The target was a bacterial DUF1857 domain-containing protein.

Target sequence: MYALSHAIPVNPPGAEPALTREQVWRGLELKAENAMPFVDGMTQCDVDERSGNTLTRTITFRGTQHREKITLFAPVKVQFERLDGTGWIDNVIIESADGLLLTFTFGITFPGIAEGTAEEQAQGDNMRGAYTGAVAATLNRVRQMVRDGELA

Starting nanobody (VHH), numbered sequentially along the chain: EVQLLESGGGEVQPGGSLRLSCAASGFTFSDSNMSWYRQAPGKQREWVSVILANGQTYYAESVKGRFTISRDNAKNTLYLQMSSLRAEDTAVYYCAKIENGAYEIVYEITYYWGQGTLVTVKP

Predicted starting complex, target first:
């Protein structure tokens, strides 16, 4: 399994407007219900089932359909899981000495790549930029929604 | 349209060297992660090496220290310098372009393959 953890400042220097925990959390809730406004290349995002703080959804990303389970631990963490148990990611809002952070921590496997190999590490490092970019795009979208009055 | 054309294969004695080339067109080469794979007769295709757009390189354990991947972004060309060749290196070598997409637990990899070039290490 390849694992990575990274933290992104919610309000880097020059970010306007500054986001609160509540605004970031509301953005993560909206993304869990419908990720299409947050994710380039996504053409389907349907909530299939709901149970307590958990939902299952079907998405189409870059032409491929996937199903994922999402668990909301309001107002702190959103957990995403592959239904076959081969991958998970936590998005966590944390307070720090340097202000509010949005972290992401994941563990995933790659189809056709043996675990614990140099190939697994190479593939994980190969995709690192795509994950960092996706988290930054989520924050940028939330900030735009606040600026535009779509989110309080 | 993505096009990848490998060259430089041939027959070589054990301990010898070859340099493989892959001419690329139809995409922005300098922004792309590029890889070499190989397939021996009767075996599954296996990963050999990758070079990321940022220049970072990785090698399969079986070739580490013997093979060197490199790229020339001005010529849109990927290279594999092979040295200390062994009989087990006999295979068709494929150039590949890797296109990544990621969203949460979803990871999509698209491979674009060349036609391959044969490397034969004589017994």
């Amino acid at each position: 399994m390849y694992a990575l953890s990274h933290a992104i400042p919610v309000n880097p220097p020059g970010a306007e407007p500054a986001l609160t925990r509540e605004q970031v959390w509301r953005g993560l809730e909206l993304k869990a219900e419908n990720a299409m406004p947050f994710v380039d290349g996504m053409t389907q995002c349907d909530v299939d089932e709901r149970s307590g703080n958990t939902l299952t959804r079907t998405i189409t990303f870059r032409g491929t359909q996937h199903r994922e389970k999402i668990t909301l631990f309001a107002p702190v963490k959103v957990q995403f899981e592959r239904l076959d148990g081969t991958g998970w990611i936590d998005n966590v809002i944390i307070e720090s000495a340097d202000g509010l952070l949005l972290t992401f921590t994941f563990g995933i496997t790659f189809p056709g790549i043996a675990e614990g190999t140099a190939e697994e590490q190479a593939q994980g490092d190969n995709m690192r930029g795509a994950y960092t970019g996706a988290v930054a795009a989520t924050l940028n979208r939330v900030r735009q929604m606040v600026r535009d009055g779509e989110l309080a | 349209e993505v096009q990848l054309l490998e060259s430089g294969g041939g027959e070589v004695q054990p301990g010898g060297s070859l340099r493989l080339s892959c001419a690329a067109s139809g995409f922005t080469f300098s922004d792309s992660n590029m890889s070499w794979y190989r397939q021996a007769p009767g075996k599954q295709r296996e990963w050999v090496s990758v070079i990321l757009a940022n220049g970072q390189t990785y090698y399969a354990e079986s070739v580490k220290g013997r093979f060197t991947i490199s790229r020339d972004n001005a010529k849109n060309t990927l290279y594999l310098q092979m040295s200390s060749l062994r009989a087990e290196d006999t295979a068709v070598y494929y150039c590949a372009k890797i296109e990544n997409g990621a969203y949460e637990i979803v990871y999509e990899i698209t491979y674009y393959w060349g036609q391959g070039t044969l490397v034969t290490v004589k017994p």

All structures were modelled, and it was computation, not measurement, that decided whether a substitution strengthened binding, weakened it or left it alone.

## Candidate 1: p.Ala102Glu

In CDR3, p.Ala102Glu was predicted to be strongly deleterious relative to the starting design, which remained the incumbent. The alanine had rested against target Ala130 and Tyr131, whereas the variant could not be placed reliably. A site that accommodated a methyl group was probably ill suited to a longer, charged side chain.

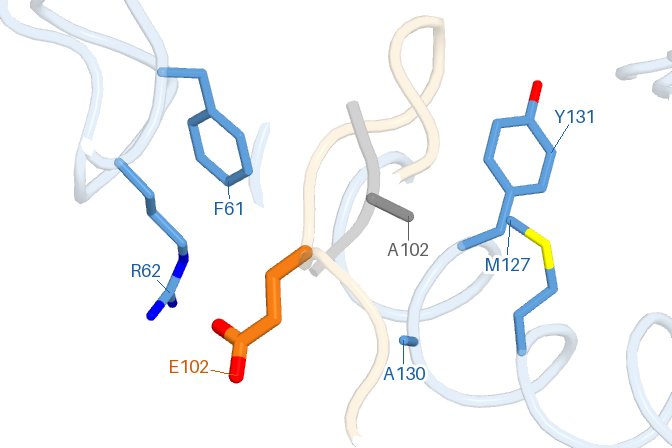
The p.Ala102Glu site, with the old side chain in gray, the new one in orange, and target residues including Met127, Ala130 and Tyr131 in blue. Here and below, any dashes link polar atoms that lie close in one sampled model; the text counts only contacts that most of the models share.

## Candidate 2: p.Gly101Glu

The neighboring substitution p.Gly101Glu was predicted to be deleterious and was dropped. Glycine had only grazed target Phe61 and Arg62, and glutamate left the binding mode uncertain. A nearby arginine does not guarantee a salt bridge, and there may have been too little room for the acid.

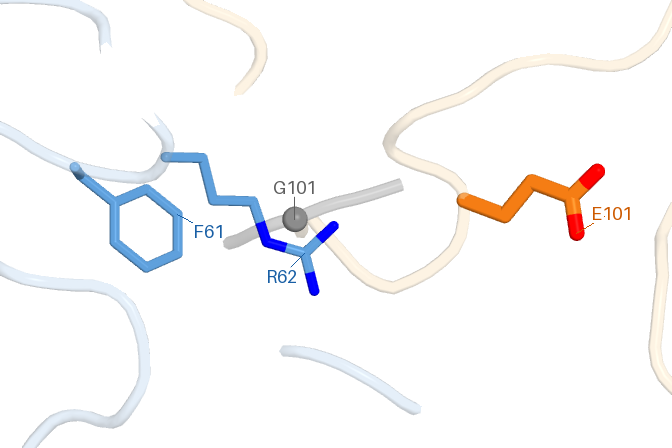
The p.Gly101Glu variant superposed on the earlier design's pose, beside target Phe61 and Arg62.

## Candidate 3: p.Ile105Leu

The prediction for p.Ile105Leu in CDR3 was neutral, so isoleucine stayed. It had packed against target Glu68, Phe80, Glu81, Arg82, Trp88 and Ile89. Leucine kept the backbone hydrogen bond to target Arg82 and settled against Arg82, Gly87, Ile89 and Ile108.

Elsewhere, binder Tyr103 gained target Ile59, while binder Trp47 and Ala102 lost target Ala122 and Ala130, respectively, and binder Asn100 lost its hydrogen bond to target Asn126. The pocket apparently accepted another hydrophobic shape of equal volume.

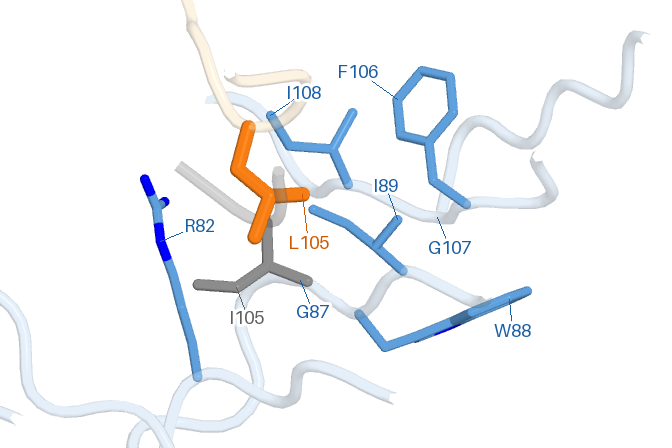
View of p.Ile105Leu among target Arg82, Gly87, Trp88, Ile89 and Ile108.

## Candidate 4: p.Tyr107Leu

Further along CDR3, p.Tyr107Leu was computed to be deleterious and was not kept. Tyrosine had lain against target Phe110 and Met127, but the leucine variant gave no dependable complex. Without one, the contacts could not explain the result.

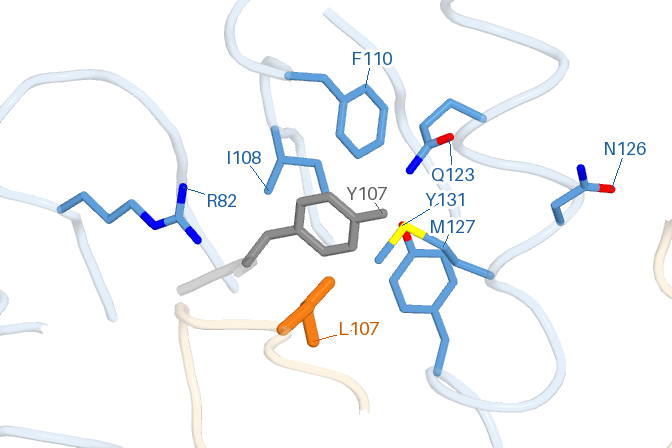
The p.Tyr107Leu site with target Phe110, Gln123, Asn126 and Met127.

## Candidate 5: p.Tyr107Trp

At the same position, p.Tyr107Trp was predicted to be deleterious, leaving the incumbent in place. Tryptophan offered a larger aromatic surface, but the model was too uncertain to show whether it preserved tyrosine's packing against target Phe110 and Met127. The cause remained unclear.

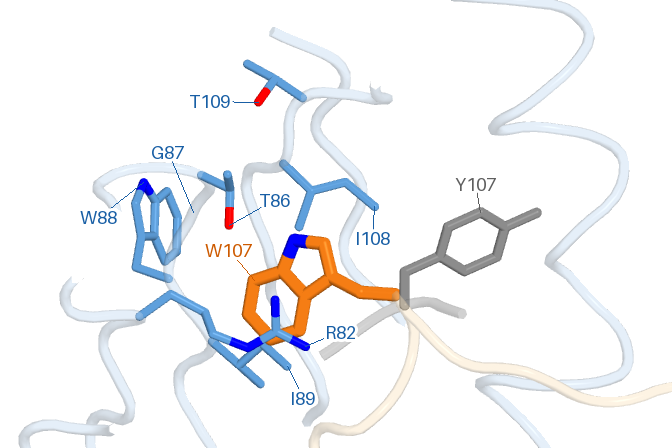
Close-up of p.Tyr107Trp with target Arg82, Trp88, Ile89 and Ile108.

## Candidate 6: p.Ile105Val

Shortening a CDR3 side chain with p.Ile105Val had a deleterious predicted effect, and the candidate was set aside. Isoleucine had reached the target strands around Phe80 and Ile89, while valine yielded no trustworthy placement. Since valine retains the β-branch that the tolerated leucine lacks, size seemed to matter more than branching.

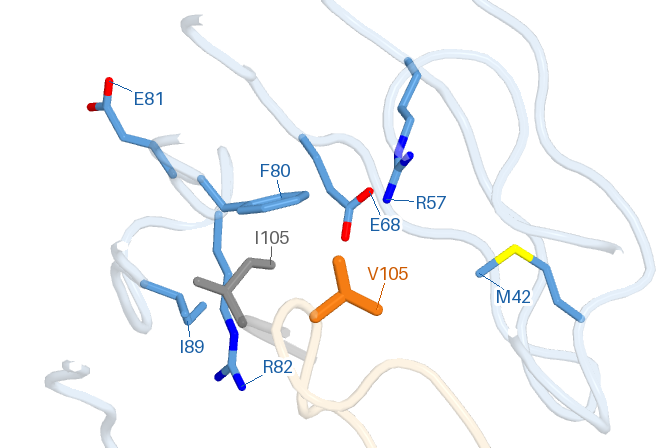
The p.Ile105Val site amid target Glu68, Phe80, Glu81, Arg82 and Ile89.

## Candidate 7: p.Ile105Ser

The small, polar replacement p.Ile105Ser was predicted to be deleterious, and isoleucine was retained. Its broad packing around target Phe80, Trp88 and Ile89 gave way to a poorly defined complex. Together with leucine and valine, this suggested a pocket that needed a sizeable nonpolar occupant.

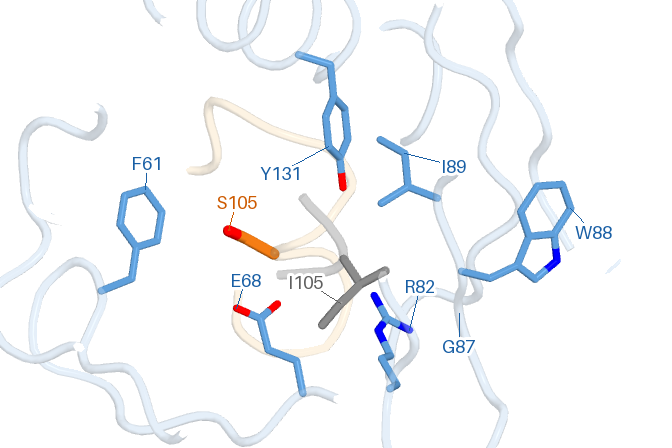
The p.Ile105Ser variant overlaid on the earlier design's pose, with target Glu68, Arg82, Trp88 and Ile89.

## Candidate 8: p.Gln56Lys

In CDR2, p.Gln56Lys was predicted to be beneficial, and this candidate became the incumbent. Glutamine had made no consistent contact, whereas lysine formed a salt bridge with Asp125 on a target helix. Binder Glu104 also gained a hydrogen bond to target Asn91, although binder Trp47 and Ala102 lost their contacts with target Ala122 and Ala130. The new charge pair was the likeliest source of the gain, as it put a previously idle position to work.

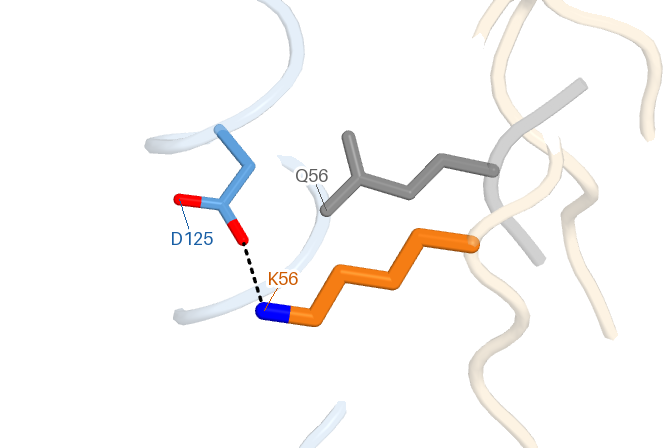
View of p.Gln56Lys beside target Asp125.

## Candidate 9: p.Gly101Ala

Against the Lys56 incumbent, p.Gly101Ala in CDR3 was computed to be neutral and was not adopted. Alanine packed against target Phe61 and Arg62, which glycine had merely brushed. There seemed to be room for a methyl group where glutamate had fared poorly, but filling it brought no clear advantage.

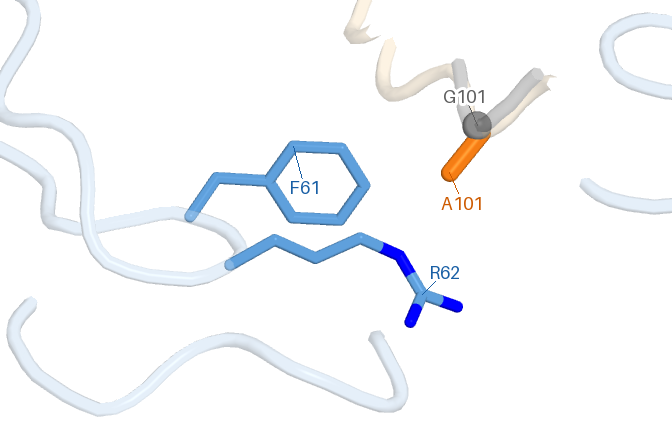
The p.Gly101Ala site next to target Phe61 and Arg62.

## Candidate 10: p.Tyr107Trp

With Lys56 present, p.Tyr107Trp was predicted to be neutral, and the incumbent stood. Like tyrosine, tryptophan lay against target Phe110 and Met127. Binder Asn33 gained a hydrogen bond to the backbone of target Asn126, and binder Trp47 and Ala102 recovered target Ala122 and Ala130.

The same substitution had been deleterious in the starting design. Perhaps the added salt bridge made the complex more forgiving, though the contacts did not establish this.

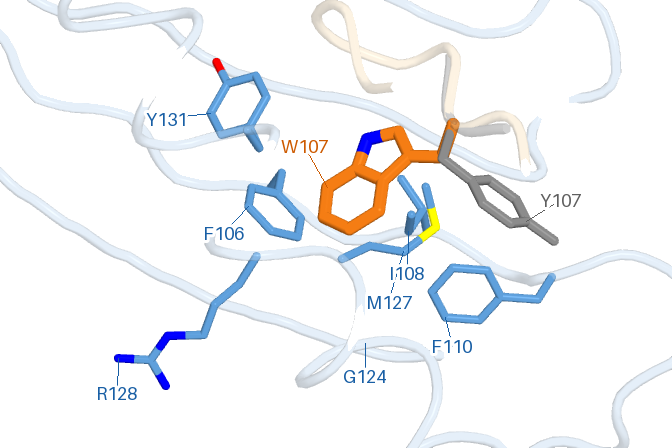
Close-up of p.Tyr107Trp with target Phe110, Met127, Arg128 and Tyr131.

## Candidate 11: p.Asn100Leu

A neutral prediction for p.Asn100Leu in CDR3 left the incumbent unchanged. Asparagine had packed against target Met127, and leucine extended that contact to Asn126 and Ala130. However, binder Ala102 lost target Tyr131, and binder Tyr107 lost target Met127. Binder Glu104 exchanged its backbone hydrogen bond with target Tyr131 for another hydrogen bond to that residue. The extra hydrophobic surface appeared mainly to redistribute the packing.

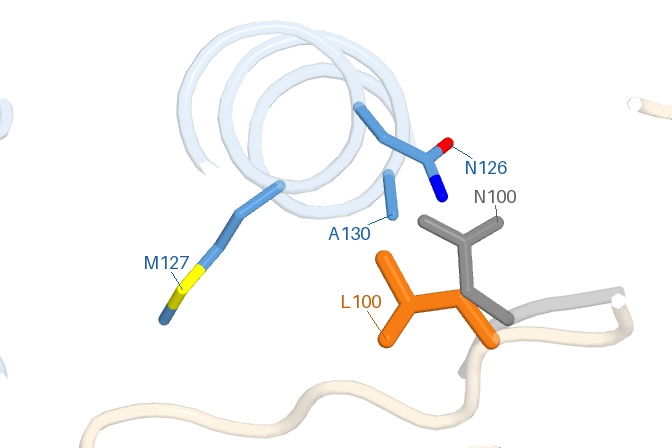
View of p.Asn100Leu with target Asn126, Met127 and Ala130.

## Candidate 12: p.Val106Pro

The CDR3 substitution p.Val106Pro was predicted to be deleterious and was discarded. Valine had sat against target Phe61 and His66. Proline instead met target Phe106, Ile108, Met127 and Tyr131, with a backbone hydrogen bond to Arg82.

The three secondary contacts gained in candidate 10 appeared here too. But binder Tyr103 lost its packing against target Lys31 and its hydrogen bond to Arg57, and binder Glu104 lost its bond to target Asn91. Proline's constrained backbone probably reshaped the loop at its neighbors' expense.

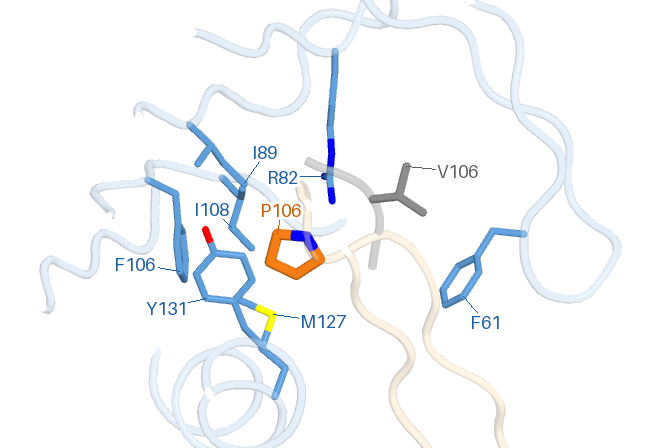
The p.Val106Pro site with target Phe61, Arg82, Phe106, Ile108, Met127 and Tyr131.

## Candidate 13: p.Lys56Arg

Back in CDR2, p.Lys56Arg came out neutral in the prediction, so lysine was carried forward. Both residues formed the salt bridge with target Asp125, suggesting that positive charge mattered more than the group bearing it. Target Asn126 gained a hydrogen bond with binder Tyr107 and lost packing against binder Asn33.

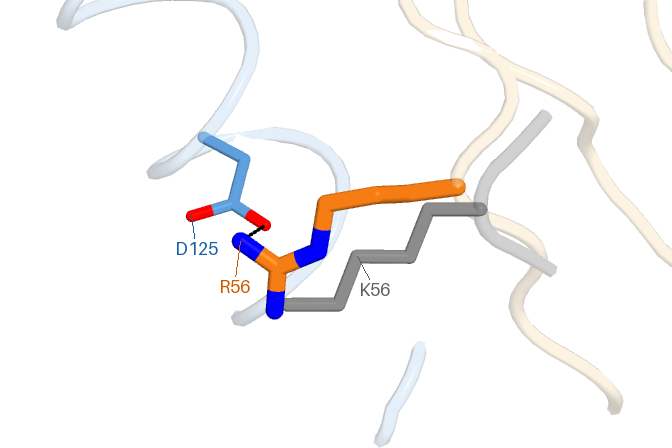
Close-up of p.Lys56Arg with target Asp125.

## Candidate 14: p.Glu108Gly

Removing a CDR3 side chain through p.Glu108Gly was predicted to be deleterious, and glutamate stayed. It had made a salt bridge with target Arg62 and a hydrogen bond to His66, whereas glycine scarcely reached target Phe61 and Arg62. Binder Asn33 and Ile98 gained contacts with target Asn126, as did binder Trp47 with target Ala122. These apparently could not offset the lost polar interactions, and glycine may also have loosened the loop.

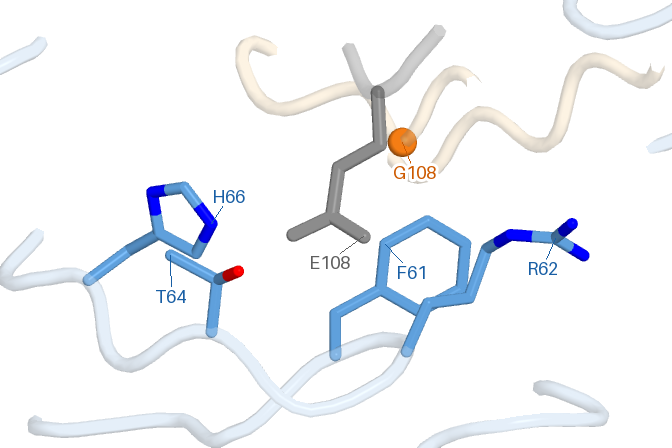
View of p.Glu108Gly with target Phe61, Arg62, Thr64 and His66.

## Candidate 15: p.Tyr107Leu

On the Lys56 background, p.Tyr107Leu was computed to be neutral and did not displace the incumbent. Leucine preserved tyrosine's contacts with target Phe110 and Met127 and added target Ile108. Binder Trp47 and Val106 picked up target Ala122 and Ile59, respectively, while binder Ile105 lost target Glu68. An aromatic ring thus seemed dispensable here, although, as with tryptophan, tolerance depended on the rest of the binder.

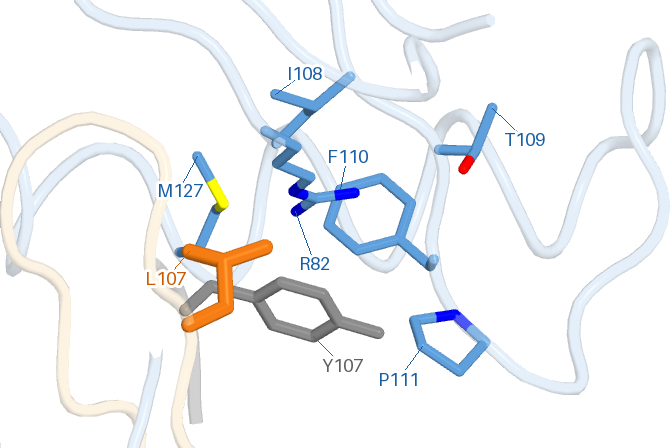
The p.Tyr107Leu site near target Ile108, Phe110 and Met127.

## Candidate 16: p.Asn33Ala

In CDR1, p.Asn33Ala was predicted to be beneficial and joined Lys56 in the incumbent. Asparagine had packed against target Asn126 and hydrogen-bonded to it, while alanine made only glancing contact. The contacts therefore did not explain the gain. One possibility was that the hydrogen bond had never repaid the cost of stripping water from the amide.

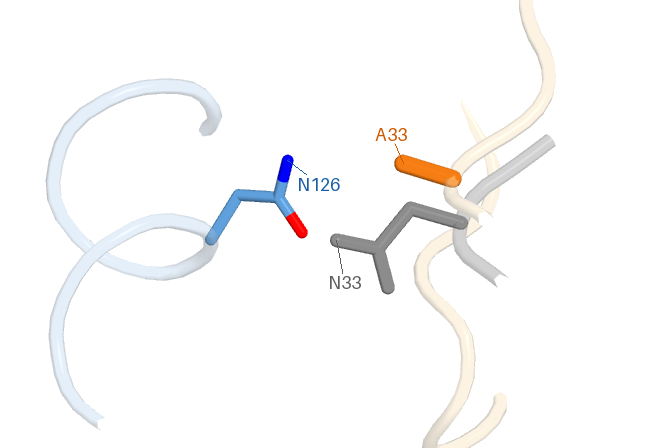
Close-up of p.Asn33Ala beside target Asn126.

## The final design

Candidate 16, carrying p.Asn33Ala and p.Gln56Lys, ranked highest in the series. It was predicted to be far better than the start, with an interface modelled at moderate confidence.

Final sequence: EVQLLESGGGEVQPGGSLRLSCAASGFTFSDSAMSWYRQAPGKQREWVSVILANGKTYYAESVKGRFTISRDNAKNTLYLQMSSLRAEDTAVYYCAKIENGAYEIVYEITYYWGQGTLVTVKP

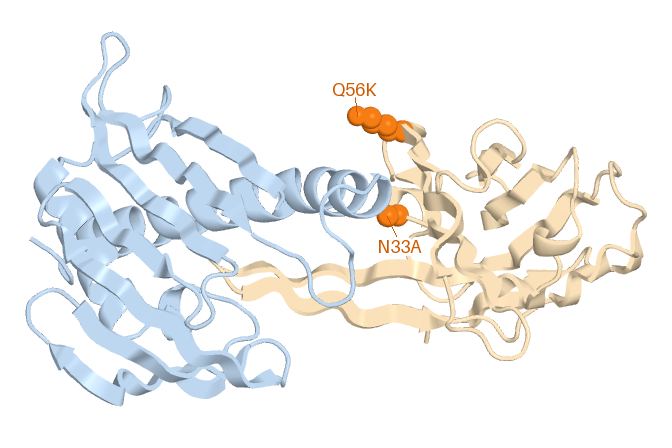
The whole final complex, with the target in pale blue, the binder in pale orange, and the side chains from p.Asn33Ala and p.Gln56Lys as orange spheres.

## What the predictions favored

CDR3 carried most of the modelled interface. The predictions favored isoleucine or leucine at binder position 105 against the target strands, valine at 106, and glutamate at 108 facing target Arg62 and His66. Small residues suited binder positions 101 and 102. With Lys56 present, position 107 accepted tyrosine, tryptophan or leucine, and position 100 asparagine or leucine. Binder Tyr103 packed broadly and Glu104 paired with target Lys31, but neither was varied.

Outside CDR3, the predictions favored a positive charge at binder position 56 opposite target Asp125, and alanine over asparagine at 33. Binder Tyr37, Trp47, Leu52 and Tyr58, also unvaried, lined the target's helical stretch from Ala118 to Asn126.

The predictions argued against glutamate at binder position 101 and especially 102, valine or serine at 105, proline at 106, glycine at 108, and leucine or tryptophan at 107 in the absence of Lys56.